Engineer: The surface this binder covers is a patch of loops and a few strand residues on an ASCH domain-containing protein from Pediococcus ethanolidurans.

The target sequence is: MTVMKAITISEPWASLISFGKKRIETRTWKTSYRGTLYIHAGRHVDKNWLHEQRRLVSPTDIPSSHPGFILARCELIDCCEMTSDFIQKVKQNNFEFQTGVYELGRYAWILRNVQTLAVPVECKGHLRVWNIPAELSKEIEAENDK

The starting minibinder, 66 residues long, is: MSKEMKDVIESISAVYEVSRLVLEEDYEFLKEEMPGKSDKELANLLKRIAEAYERGEDADVDFSSQ

Predicted complex (target, then binder):
């Protein structure tokens, strides 16, 4: 059994990733990790952002909400420093551009193959890329991997 | 963010060679996720995180409060 790694993301952005609407996470920091990455929703829900962006994000984009749960898993295939060319390309996808922070010197985490968990698992969040405790890893496998 | 916290972040940044901007992002995120924590508690968490990052380890920061 490999160690399951996760990242904690505030709502609604964690759910936007979980349901396949957002495919780039943006951070001030980078990681050398590549492979399966679990998406954990923080407990904070940015209601002001949701109100301000209500023309962009409809209720159907987020069919369910589970703050404080591991929601999904995906593949982290790249983590790259943002360049002017990169930012210009992302601007062509208004949804992606408006759901992240795109500035020179920040890092784009490229996510692919998102799989929403059939059974989200409640757990405490952490900063950075963190290891899911072994007992929770077994729970995720039992509920979502047969 | 208070001047005291900015000074703490600058000190951590210098000791552990972690960008001040990264630490400020961490602070704001922790503050949102742990609204019951004092700045003293958050400063201790930031130091523990910087120490773990320097070792190439995950930081074990508990988001137990709402």
């Amino acid at each position: 059994m490999t160690v399951m790694k996760a990242i904690t993301i505030s709502e609604p952005w964690a759910s936007l990733i979980s349901f396949g609407k957002k495919r780039i996470e943006t951070r001030t920091w980078k990681t050398s990790y590549r492979g399966t990455l679990y998406i954990h929703a923080g407990r904070h829900v940015d209601k002001n952002w949701l109100h301000e962006q209500r023309r962009l994000v409809s209720p159907t984009d987020i069919p369910s909400s589970h703050p404080g749960f591991i929601l999904a898993r995906c593949e982290l295939i790249d983590c790259c420093e943002m360049t002017s060319d990169f930012i210009q390309k992302v601007k062509q996808n208004n949804f992606e551009f408006q759901t992240g922070v795109y500035e020179l010197g920040r890092y784009a985490w490229i996510l692919r193959n998102v799989q929403t968990l059939a059974v989200p698992v409640e757990c405490k969040g952490h900063l950075r890329v963190w290891n899911i405790p072994a007992e929770l890893s077994k729970e995720i496998e039992a509920e979502n991997d047969k | 963010m208070s001047k005291e916290m900015k000074d703490v972040i600058e000190s951590i940044s210098a000791v552990y060679e972690v960008s001040r901007l990264v630490l400020e992002e961490d602070y704001e995120f922790l503050k949102e996720e742990m609204p019951g924590k004092s700045d003293k508690e958050l400063a201790n968490l930031l130091k523990r995180i910087a120490e773990a990052y320097e070792r190439g380890e995950d930081a074990d920061v508990d988001f137990s409060s709402q």

How do they meet?

Analyst: The binder's second helix runs past target T28, T8 and H44, while its third helix and tail loop lie against target K124 to R128. All structures and outcomes here are computed predictions, not laboratory measurements. From here on, numbered positions are the binder's, and names like L127 are the target's unless I say otherwise.

Engineer: Round one changes D to E at position 58 and S to D at position 64, tail residues that graze N131 and K124 respectively. Could that weaken the interaction?

Analyst: Unlikely; it is predicted to strengthen it, and both changes stay. Position 58 now grazes V129 and position 64 still only brushes K124, so the contacts don't explain the gain.

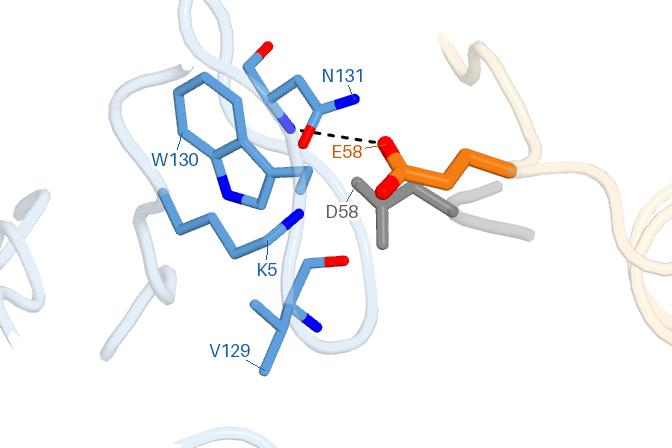
D to E at position 58 beside target K5, V129, W130 and N131, with the old side chain gray, the new one orange and target residues blue. These views use one predicted model apiece and draw its polar contacts as dashes; the text goes by what most predictions agree on, which may be fewer bonds.

Engineer: Round two changes E to K at position 32 in the second helix, and I to Y at position 49 in the third. The glutamate hydrogen-bonds to S10 and touches H44; the isoleucine rests on L127. Would this be preferred over the best design so far?

Analyst: Yes, it is predicted to bind better, and both carry forward. The lysine keeps only H44, while the tyrosine lies against H126 and L127 and hydrogen-bonds to the L127 backbone. That added grip may explain the gain, though neither change is isolated.

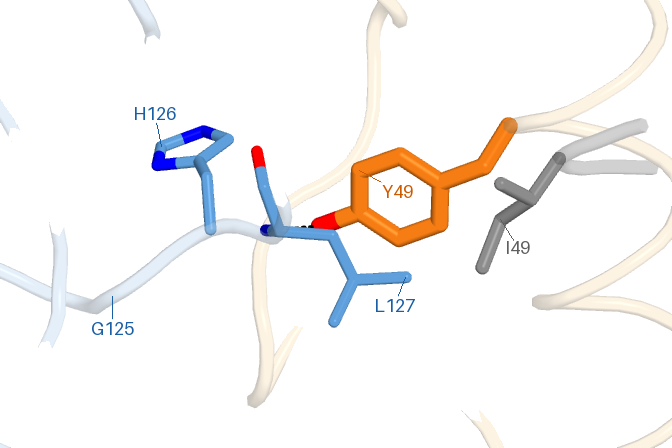
I to Y at position 49, with target G125, H126 and L127.

Engineer: Round three changes K to T at position 32, beside H44, and F to I at position 63, whose ring contacts T8 and G125 to L127. Will the target be bound less tightly?

Analyst: Yes, less tightly in the prediction, so neither is kept. The threonine retains H44, but the isoleucine misses T8 and L127, and position 61 loses a backbone hydrogen bond to H126. A ring may suit position 63 better than a branched chain.

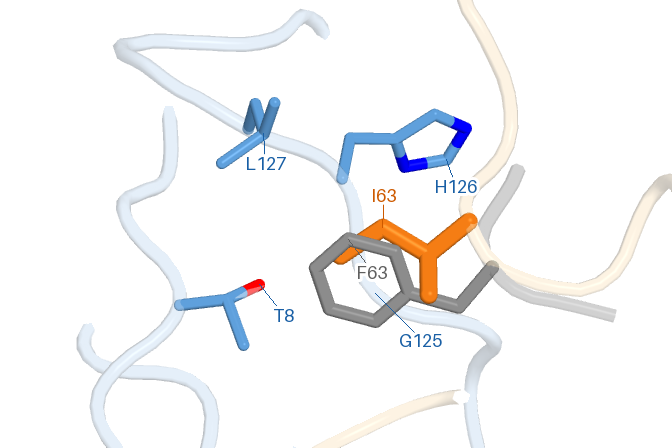
F to I at position 63, with target T8 and G125 to L127.

Engineer: Round four changes L to Q at position 21, which skims T28, and D to L at position 62, which lies against K124 and H126. I'm deciding whether to order it. Is it better or worse?

Analyst: Far worse; predicted binding drops, and it is set aside. The binder has no reliable placement, so contacts can't explain it. Removing an acid beside K124 might contribute.

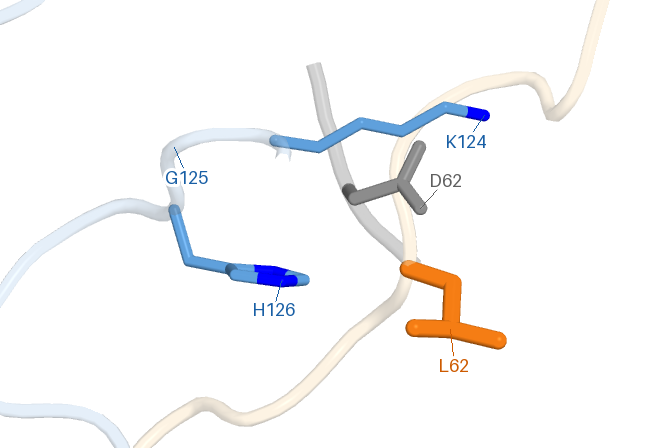
D to L at position 62, with target K124, G125 and H126.

Engineer: Round five changes E to K at position 33 and D to F at position 64. The glutamate touches G42 and hydrogen-bonds to the R43 and H44 backbone; the aspartate meets K124. Would this compromise the hold?

Analyst: Yes, severely, by the prediction, so both are dropped. The binding geometry is uncertain, but lysine probably cannot replace an acid that accepts hydrogen bonds from backbone amides.

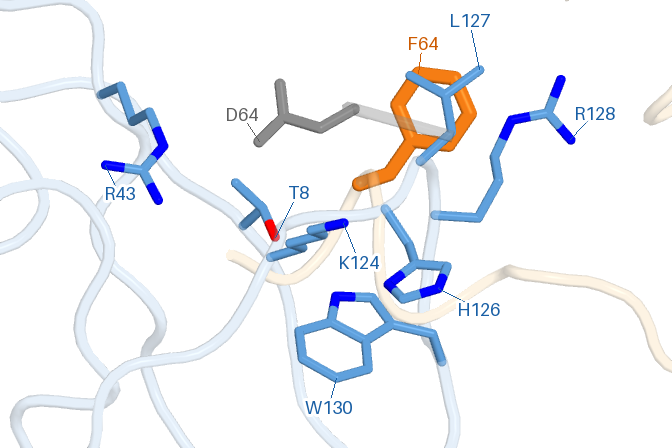
D to F at position 64, laid onto the earlier design's pose, with target residues including R43, K124 and H126.

Engineer: Round six changes K to S at position 32, next to H44, and E to N at position 33, the partner of the R43 and H44 backbone. What does that do to binding?

Analyst: It greatly weakens predicted binding, and neither stays. Asparagine keeps those hydrogen bonds and serine still touches H44, but binder F63 loses T8 and its backbone bond to G125. Glutamate's charge or reach may matter.

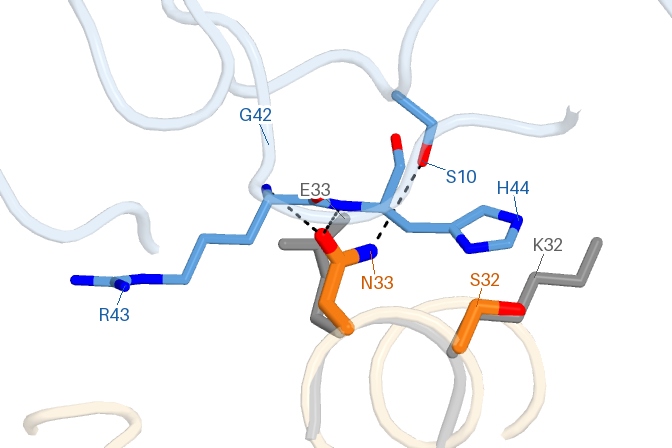
K to S at position 32 and E to N at position 33, with target S10 and G42 to H44.

Engineer: Round seven changes L to E at position 30, which rests on L127, and Y to F at position 53, which touches R128 and hydrogen-bonds to the L127 backbone. Could that weaken the interaction?

Analyst: Yes, a large loss is predicted, and both are discarded. No dependable pose emerges. A charge against hydrophobic L127 could be costly, as could losing the hydroxyl.

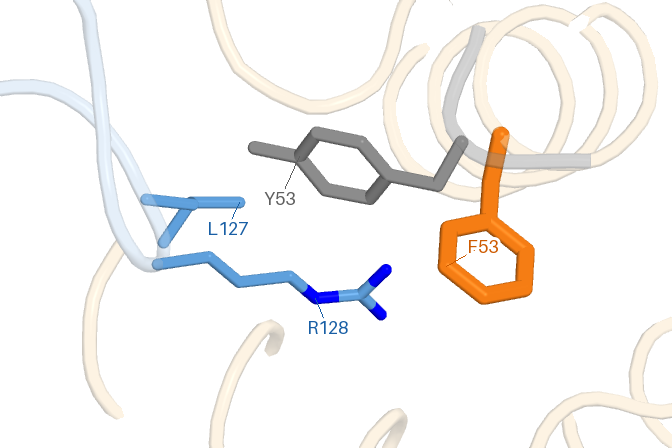
Y to F at position 53, with target L127 and R128.

Engineer: Round eight changes Y to D at position 53, beside L127 and R128, and F to W at position 63, against T8 and G125 to L127. Would this variant be preferred?

Analyst: Yes, its modelled binding is better, and it becomes the best design so far. The aspartate forms a salt bridge with R128, while tryptophan keeps the ring contacts and hydrogen-bonds to the G125 backbone. Binder D62 also pairs with K124. Charge pairing plausibly helps, though the two changes can't be separated.

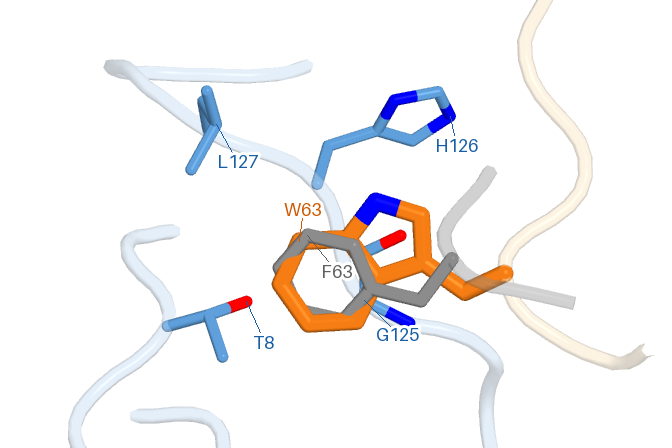
F to W at position 63, with target T8 and G125 to L127.

Engineer: Round nine changes A to T at position 59 and V to Q at position 61, tail residues that only brush H126. Will the target be bound less tightly?

Analyst: Yes, far less tightly as computed, so neither is kept. Threonine has no lasting contact and glutamine merely skims H126, while positions 49, 58 and 63 each lose a hydrogen bond. The old residues may help shape the tail.

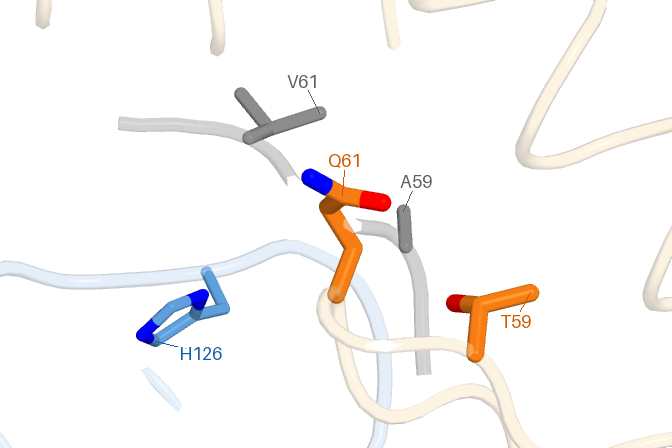
A to T at position 59 and V to Q at position 61, with target H126.

Engineer: Round ten changes F to Y at position 29, L to V at position 30 and Y to L at position 49. All three touch L127; the phenylalanine also meets T8 and I9, and the tyrosine hydrogen-bonds to H126 and L127. Is this a better or worse one to order?

Analyst: Much worse; expected binding falls, and it is dropped. Without a trustworthy pose, I can only suggest that the fit around L127 is disrupted.

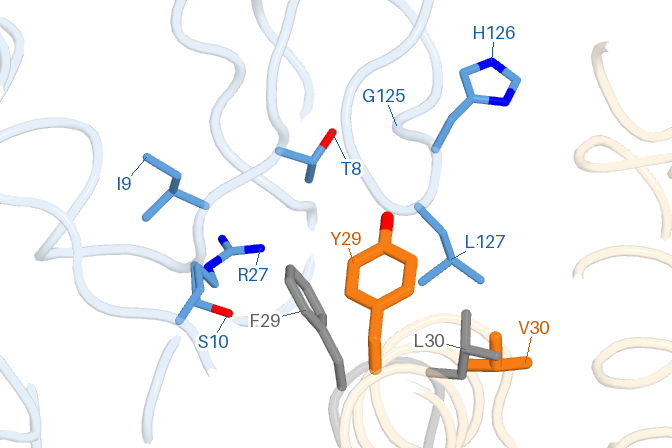
F to Y at position 29 and L to V at position 30, with target residues including T8, I9 and L127.

Engineer: Round eleven changes Y to I at position 49, bonded to H126 and L127, and D to Y at position 53, paired with R128. Would restoring these starting residues compromise the hold?

Analyst: Yes, the predicted hold loosens greatly, so neither returns. They still touch L127 and R128 respectively, but the hydrogen bonds and salt bridge vanish, suggesting those polar links matter.

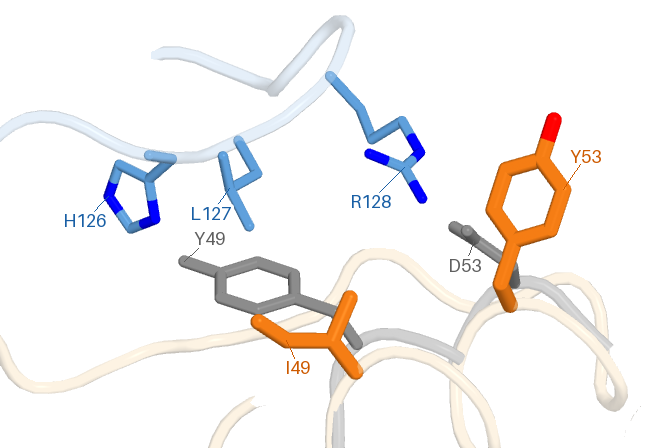
Y to I at position 49 and D to Y at position 53, with target H126 to R128.

Engineer: Round twelve changes E to K at position 33, against G42 to H44, and W to F at position 63, against T8 and G125 to L127. What happens to binding?

Analyst: It is predicted to weaken sharply, and the variant is discarded. Its placement is unresolved. Phenylalanine serves in earlier best designs, so the lysine, shared with round five, is the likelier cause.

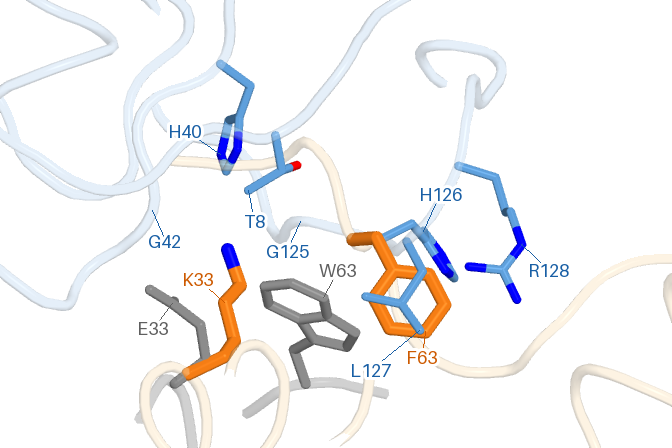
E to K at position 33 and W to F at position 63, laid onto the earlier design's pose, with target residues including T8, G42 and L127.

Engineer: Round thirteen changes L to K at position 30, resting on L127, and Y to W at position 49, hydrogen-bonded to H126 and L127. Could this weaken the interaction?

Analyst: Yes, by a wide predicted margin, so neither stays. There is no reliable pose to inspect. Again a charge may sit poorly beside L127, and tryptophan is bulkier and lacks tyrosine's hydroxyl.

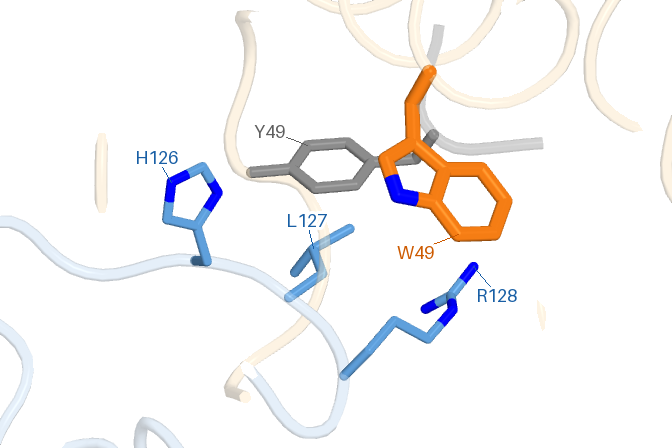
Y to W at position 49, laid onto the earlier design's pose, with target H126 to R128.

Engineer: Round fourteen changes E to D at positions 25 and 33, and D to R at position 62. Position 25 engages R27 to W29 and pairs with R106, position 33 holds the R43 and H44 backbone, and position 62 pairs with K124. Would this be preferred?

Analyst: No, the best design so far is predicted to bind far better, and it stands. Position 25 keeps only T28, position 33 only R43, and the arginine leaves K124. The shorter acids probably lack reach, and K124 may repel arginine.

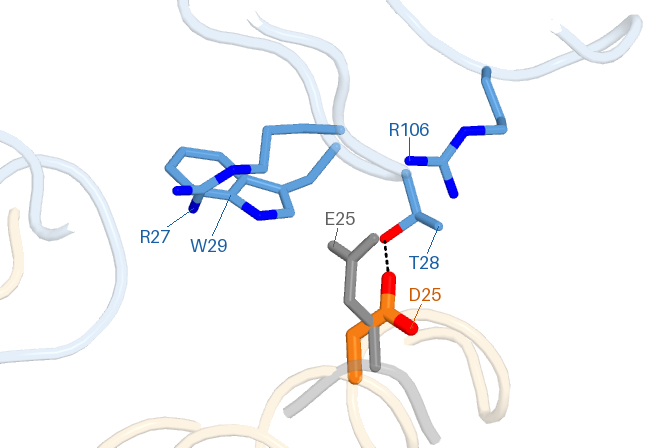
E to D at position 25, with target R27, T28, W29 and R106.

Engineer: Round fifteen changes E to Q at position 58, now against W130 and N131, and W to Y at position 63, against T8 and G125 to L127. Will the target be bound less tightly?

Analyst: No, about equally tightly as modelled, and the best design so far stays. Glutamine keeps W130 and a hydrogen bond to the N131 backbone, so that charge seems dispensable. Tyrosine loses T8 and L127, perhaps offset by a new bond from binder D64 to the G125 backbone.

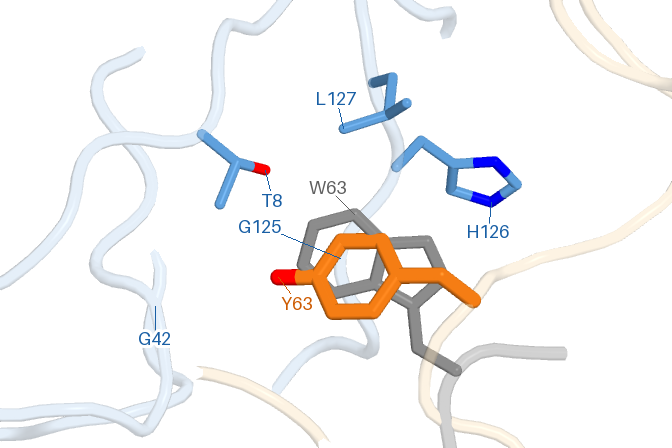
W to Y at position 63, with target T8, G42 and G125 to L127.

Engineer: Round sixteen changes L to I at position 21, grazing T28; K to L at position 32, touching H44; and D to E at position 62, paired with K124. If I order it, should I expect better or worse binding?

Analyst: Worse; computed binding drops, and none is kept. Isoleucine settles against T28 and leucine retains H44, but positions 62 and 64 lose their salt bridges to K124 and R43 respectively. A looser tail may be responsible.

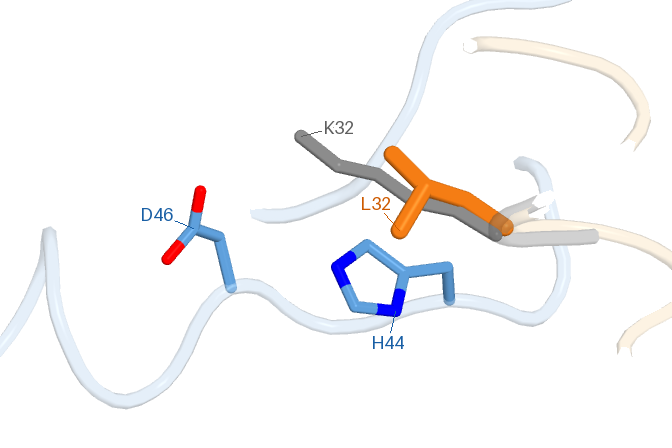
K to L at position 32, with target H44 and D46.

Engineer: Round seventeen changes K to F at position 32, touching H44; E to H at position 54, which has no stable contact; and W to F at position 63, against T8 and G125 to L127. Would this compromise the hold?

Analyst: Unlikely; the hold is predicted to tighten, and all three are kept. Binder F32 spreads over S10, H44, V45 and D46, and binder E33 gains a hydrogen bond to S10. Position 63 keeps its neighbors and position 54 stays clear of the target. The broader contact at position 32 is a plausible cause, though it isn't isolated.

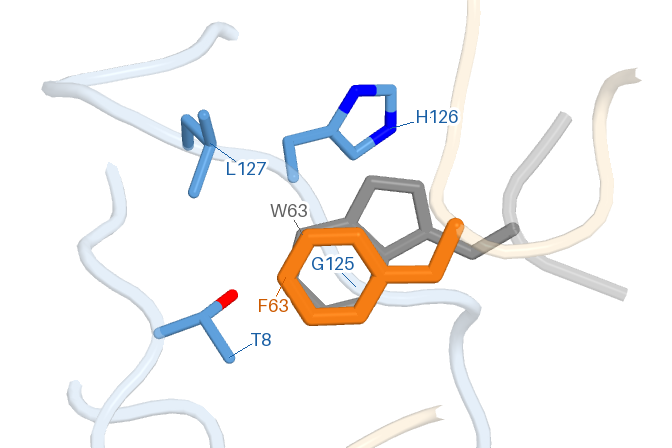
W to F at position 63, with target T8 and G125 to L127.

Engineer: Which design is best overall?

Analyst: That of round seventeen, predicted to bind far better than the start, with a confidently modelled interface. Its new binder residues are F32, Y49, D53, H54, E58 and D64.

Its sequence is: MSKEMKDVIESISAVYEVSRLVLEEDYEFLKFEMPGKSDKELANLLKRYAEADHRGEEADVDFDSQ

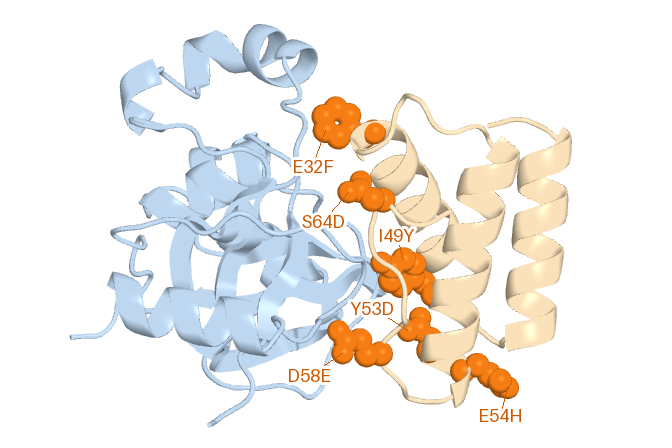
The final complex, with the target pale blue, the binder pale orange and side chains that differ from the start as orange spheres.

Engineer: What does this target want from a binder?

Analyst: The predictions favor a hydrophobic cluster around L127, built from binder F29, L30, a Y49 that also hydrogen-bonds to the backbone, and an aromatic ring at position 63. They favor acids around that cluster: full-length glutamates at position 25 for T28 and R106 and at position 33 for the R43 and H44 backbone, with aspartates at positions 26 and 53 for R128 and at 62 and 64 near K124. A phenylalanine at position 32 appears to suit the surface around H44.

They disfavor a charge at position 30, lysine or shorter side chains at 33, replacing the tyrosine at 49, and disturbing the tail at 59, 61 or 62. Since every round combines changes, each single-position preference remains an inference.